# Stepwise mutation of a minibinder against a CHC2 zinc finger protein

The target was a CHC2 zinc finger domain-containing protein from Alphaproteobacteria.

Target sequence: MAIDAAFLDELRNRTPLPSLIGRRNKLVRSGRNWKTCCPFHGEKTPSFYIYDDHFHCFGCGVHGDAISYVMQSEGRSFPEAVEQLASEARLEVPKADARTEARA

Starting binder sequence: MPEDLSLEEFVREAHRRFPDIPFVDYIYDLVMNGDLTPSRLERLEKDFRETRRYMSPGEQEELDEFWRVFVAKAKRRLAQ

Backbone model:
Amino acid sequence: MAIDAAFLDELRNRTPLPSLIGRRNKLVRSGRNWKTCCPFHGEKTPSFYIYDDHFHCFGCGVHGDAISYVMQSEGRSFPEAVEQLASEARLEVPKADARTEARA
Amino acid sequence: MPEDLSLEEFVREAHRRFPDIPFVDYIYDLVMNGDLTPSRLERLEKDFRETRRYMSPGEQEELDEFWRVFVAKAKRRLAQ
Repeated sequence: MAIDAAFLDELRNRTPLPSLIGRRNKLVRSGRNWKTCCPFHGEKTPSFYIYDDHFHCFGCGVHGDAISYVMQSEGRSFPEAVEQLASEARLEVPKADARTEARA
Repeated sequence: MPEDLSLEEFVREAHRRFPDIPFVDYIYDLVMNGDLTPSRLERLEKDFRETRRYMSPGEQEELDEFWRVFVAKAKRRLAQ
């Protein structure tokens, strides 16, 4: 069952990555962005850079958004990650509504 | 004068001039921590292309100049 792309965009907009990732990681300021040691590979040099809407690690190449982060760091499926972030953002995850499902 | 700078001096100056570019900040850390290796230099080219994609044309021009000079200096350092 497909989740509406507009909802996903809203969810990403309501989930500031520095706030999300900072819950489990010590962030260091880097100009207007943040950095930390990568939570997904071992390296002493901070290589995991955090923008408002995406992250990228120069050490291992991992990149993604808030949904990807929850999936990878907590071992969640895509629907589980969306439900978690939606709950935290006080958004109700749309079930495929009757109109959308009937047209499909 | 940039061609006269050591690798360390060059990345220190770039870091001072472009404090908001994470790619430059990461390279600064690699160089200053003594963590630059041939394999990391090779991987940095992909990171350069990815970083470039999200920048304005003016920012791209600055990054391209940094990259060109950095690669030349890094290759000389790693060849020693």

All structures and binding outcomes described here were computed, not measured.

## Step 1: F23M

The F23M variant's affinity was estimated to be far higher than that of the starting design. In binder helix 2, methionine lay against target F58, as phenylalanine had. Elsewhere, binder D20 and D47 gained hydrogen bonds to target N33 and H56, and binder R43 reached target C60, while binder D35 lost its bond to target T45. The slimmer, flexible side chain may have let the surrounding interface settle. This variant became the template, the best design so far and the base for further mutation.

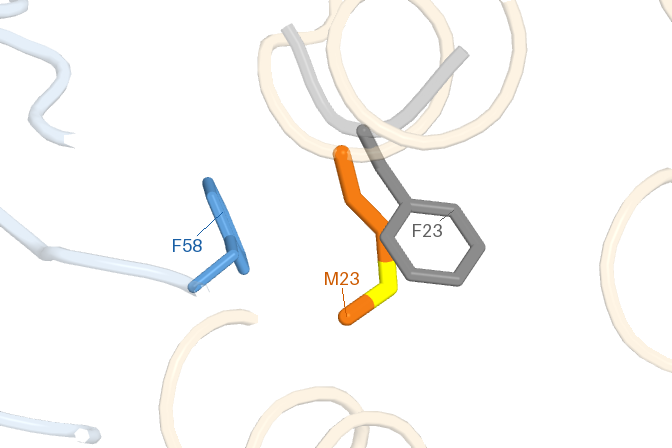
F23M beside target F58, with the old side chain in gray, the new one in orange and the target in blue. Here and below, any dashes link polar atoms that lie close in one sampled model; some don't hold up in repeat predictions, and the text doesn't count them.

## Step 2: D25H

Set against the template, the D25H variant was a weaker predicted binder. In helix 2, aspartate had hydrogen-bonded to target S30 and Y49 and formed a salt bridge with target K35. Histidine still touched S30 and Y49, but of those polar links it kept only the bond to S30. A mostly neutral ring was probably a poor substitute for a carboxylate beside lysine.

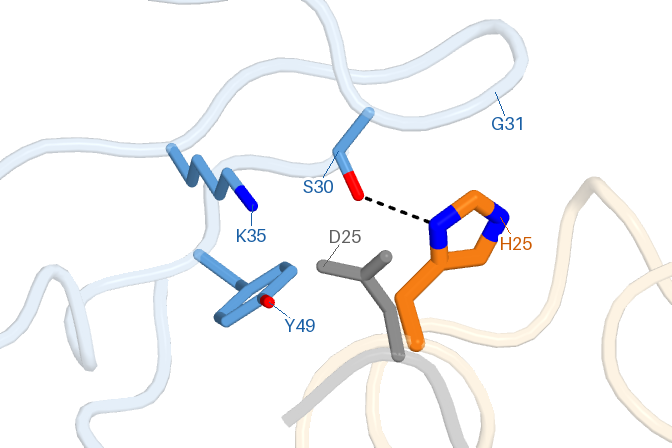
D25H with target S30, K35 and Y49.

## Step 3: P22F

With P22F, predicted binding got far worse. The helix 2 proline had nestled against target Y49, Y51 and F58. Phenylalanine kept these neighbors and added target N33 and I50, but the binder lost hydrogen bonds to target N33, H56 and Y51. The larger ring may have wedged the surfaces apart.

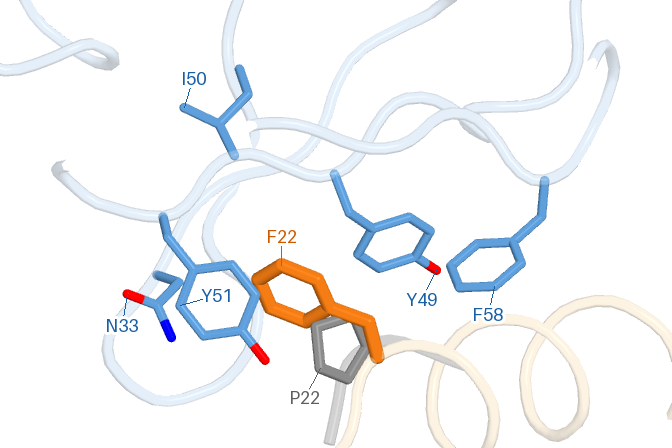
P22F among target N33, Y49, I50, Y51 and F58.

## Step 4: L44I

Carrying L44I, the binder formed a weaker modelled interaction than the template did. Neither residue at this helix 3 position made steady contact with the target, yet binder T51 lost its hydrogen bond to target Y51, and binder E59 its salt bridge to target R32. Isoleucine branches close to the backbone and may have disturbed the helix.

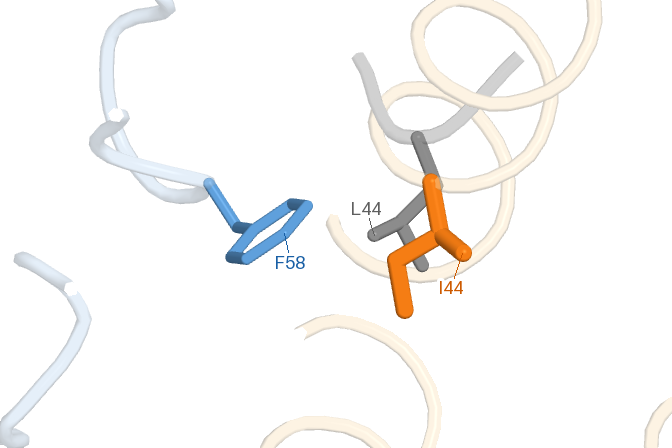
L44I shown with target F58.

## Step 5: Y54M

In the predictions, Y54M appeared to compromise binding. The helix 3 tyrosine had rested against target H54 and H63, whereas methionine only grazed H54. Contacts elsewhere with target R32, Y51 and F58 also lapsed. A flat ring seemed to suit the histidines better than a flexible chain.

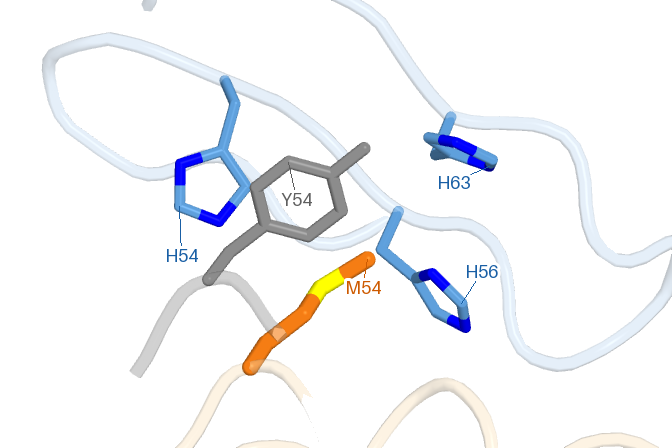
Y54M with target H54, H56 and H63.

## Step 6: Y26N

Y26N pushed predicted binding sharply downward. The helix 2 tyrosine had fitted against target S47, Y49 and F58, with a backbone hydrogen bond to Y49. The variant could not be placed reliably on the target, so its contacts were unknown. Small, polar asparagine probably could not replace the aromatic surface.

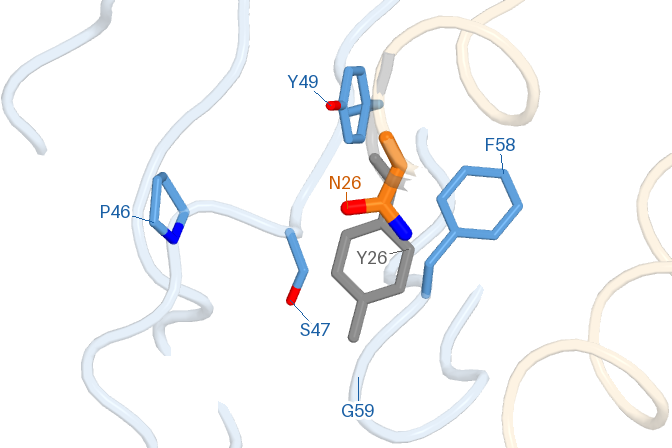
Y26N with target S47, Y49 and F58.

## Step 7: R43L

The R43L variant's estimated affinity was close to that of the template, which stayed unchanged. Arginine in helix 3 had leaned on target G59 and C60, while leucine merely brushed G59. Neither that packing nor the positive charge seemed essential.

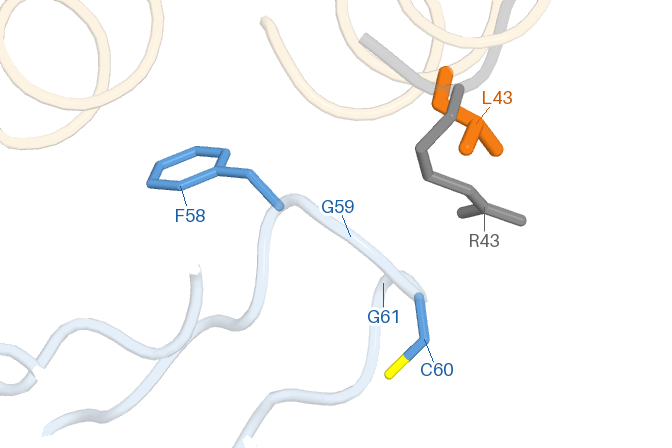
R43L beside the target loop from F58 to G61.

## Step 8: D20E

Compared with the template, the D20E variant was a far weaker predicted binder. From a binder loop, aspartate had formed a salt bridge with target R32 and backbone hydrogen bonds with R32 and N33. Glutamate lay against target G31 and R32 without any of those links. Since the charge was unchanged, the extra methylene likely spoiled the geometry.

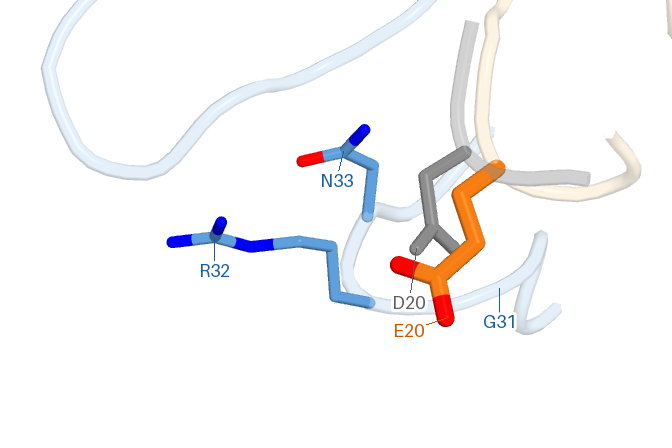
D20E with target G31, R32 and N33.

## Step 9: E50Y

When it came to E50Y, predicted binding got better. Glutamate in helix 3 had touched only target H63. Tyrosine spread across target H54, H56 and H63 and hydrogen-bonded to H54, suggesting that a ring with a polar tip suited this histidine patch. Binder Y54 and M55 also came to rest on target Y51, although binder T51 lost its bond to that residue and binder D47 left target F58. The template now carried F23M and E50Y.

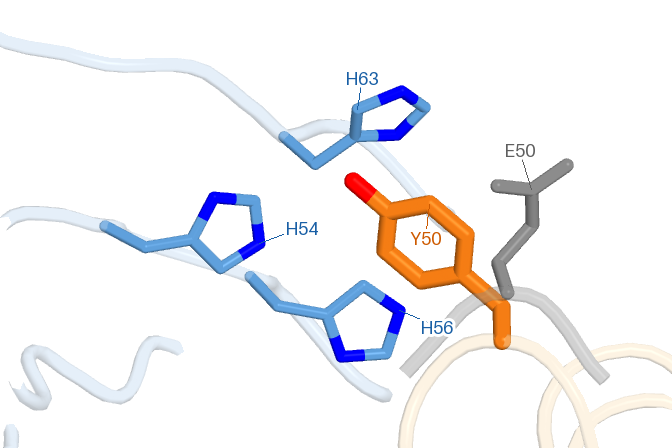
E50Y with target H54, H56 and H63.

## Step 10: D20H

With D20H, the binder's computed interaction was far weaker than the template's. Histidine only skimmed target R32 and N33, giving up aspartate's salt bridge and hydrogen bonds. Together with D20E, this suggested that the site needed both a negative charge and a short reach.

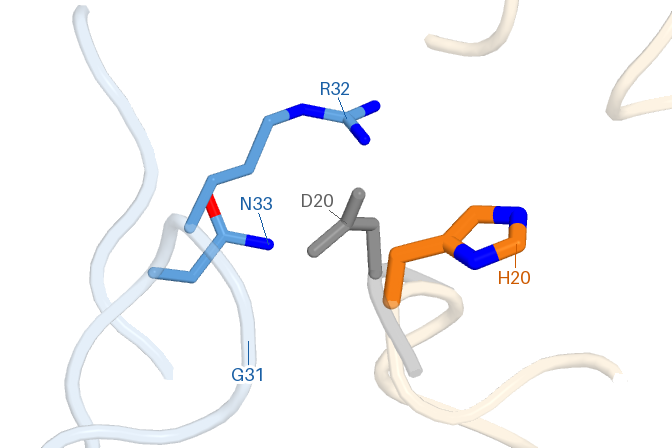
D20H beside target G31, R32 and N33.

## Step 11: P22L

As modelled, P22L appeared to compromise binding severely. Leucine kept target Y49 and Y51 and reached N33, but lost proline's contact with target F58. As with P22F, binder D20 lost its backbone hydrogen bond to target N33. Both larger residues may have crowded a space that proline fitted.

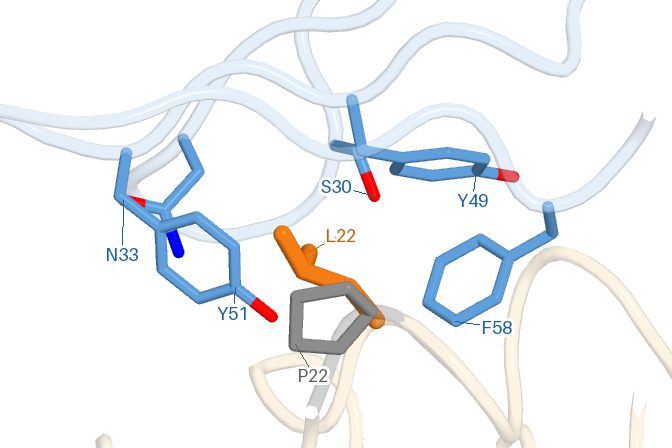
P22L among target N33, Y49, Y51 and F58.

## Step 12: E59F

E59F left predicted binding essentially where it was, and was not kept. This helix 4 position exchanged a glancing contact with target R32 for one with target Y51. Binder M55 gained contacts with target Y49, H54 and F55, while binder Y54 left target Y51. The added packing brought no evident benefit.

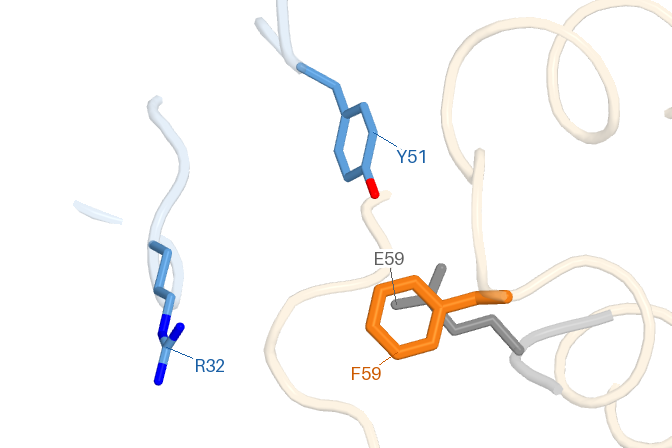
E59F with target R32 and Y51.

## Step 13: R43E

The R43E variant's affinity was estimated to be far below the template's. Arginine had touched target C60, whereas glutamate found no steady partner. That loss alone hardly explained the drop, since leucine had been tolerated on the earlier template. Repulsion from acidic residues, such as binder D47 or the target's own E43, was one possibility.

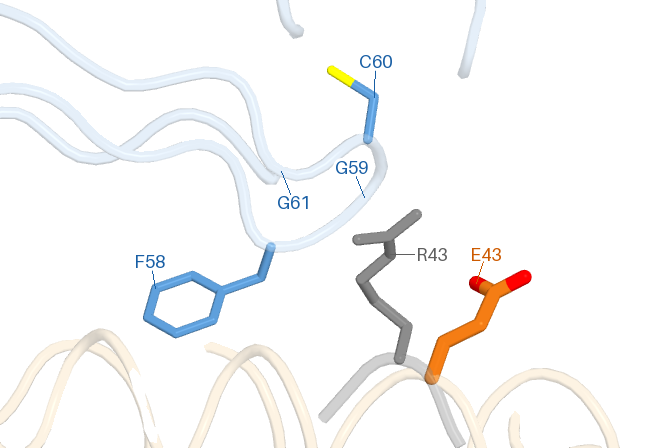
R43E with target F58, G59, C60 and G61.

## Step 14: L44S

Set against the template, the L44S variant was predicted to be a far weaker binder. Leucine had only grazed target F58, and serine made no lasting contact. Other binder residues gained some contacts, but D20 lost its salt bridge to target R32, and binder Y54 and M55 left target Y51. As with L44I, the effect looked indirect, perhaps because leucine supported the binder's own fold.

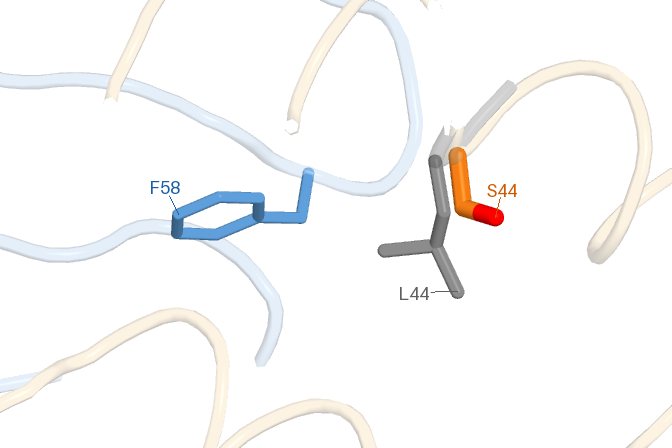
L44S shown with target F58.

## Step 15: R43T

With R43T, modelled binding got much worse. Threonine lost arginine's contact with target C60 and only brushed F58 and G59, while binder Y54 and M55 slipped off target Y51. Threonine favors helices less than arginine or leucine does, so it may have unsettled helix 3.

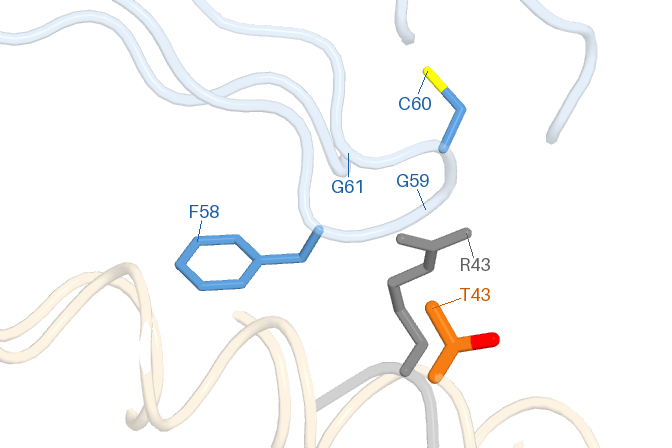
R43T beside the target loop from F58 to G61.

## Step 16: Y50N

Carrying Y50N, the binder formed a weaker predicted interaction than the template did. Asparagine held none of tyrosine's contacts with target H54, H56 and H63, and binder M55 left target Y51. A polar group apparently did not suffice without the ring's reach and surface.

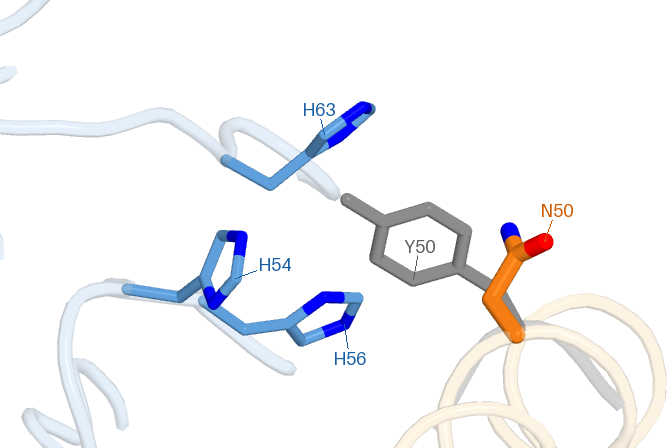
Y50N with target H54, H56 and H63.

## Step 17: Y54Q

By the calculations, Y54Q appeared to weaken binding. Glutamine stayed against target H54 but lost tyrosine's contact with target Y51, as did neighboring binder M55. Like Y54M, this pointed to a preference for an aromatic ring.

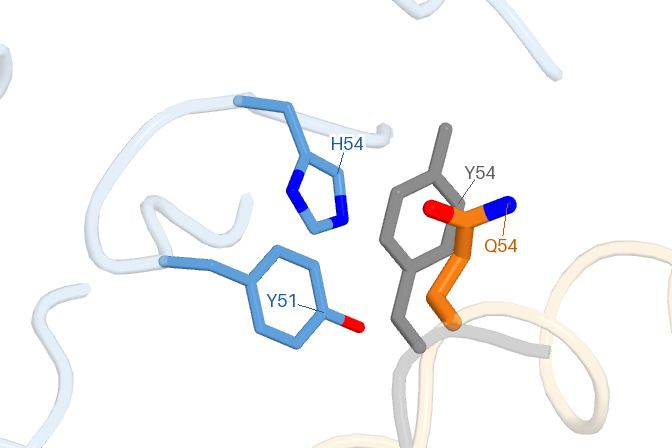
Y54Q with target Y51 and H54.

## The design with F23M and E50Y

The best design overall carried F23M and E50Y. It was predicted to bind far better than the starting design, and its interface was modelled with confidence.

Final binder sequence: MPEDLSLEEFVREAHRRFPDIPMVDYIYDLVMNGDLTPSRLERLEKDFRYTRRYMSPGEQEELDEFWRVFVAKAKRRLAQ

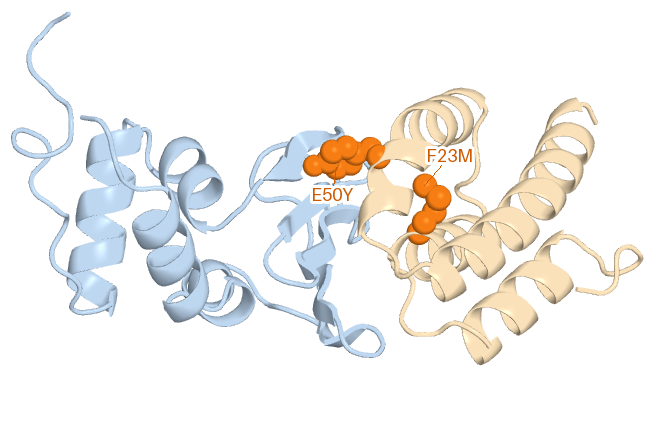
The whole final complex, with the target in pale blue, the binder in pale orange and the F23M and E50Y side chains as orange spheres.

## What the predictions favored

The predictions favored a binder that covered target Y49, Y51 and F58 from helix 2, using compact P22, flexible M23 and aromatic Y26. On helix 3, they favored tyrosines at binder positions 50 and 54, the first spanning target H54, H56 and H63 and the second bridging target Y51 and H54.

Short acidic side chains were preferred opposite the target's basic residues, with binder D20 at target R32 and binder D25 at target K35. Binder D29, R40 and D47 added polar links to target K35, E43 and H56, respectively, but were never mutated.

The predictions argued against enlarging binder P22, replacing D20 or D25, or removing the rings at binder positions 26, 50 and 54. Sparse contact did not make a position free to change: binder L44 was best left alone, and binder position 43 tolerated leucine in place of arginine but not glutamate or threonine.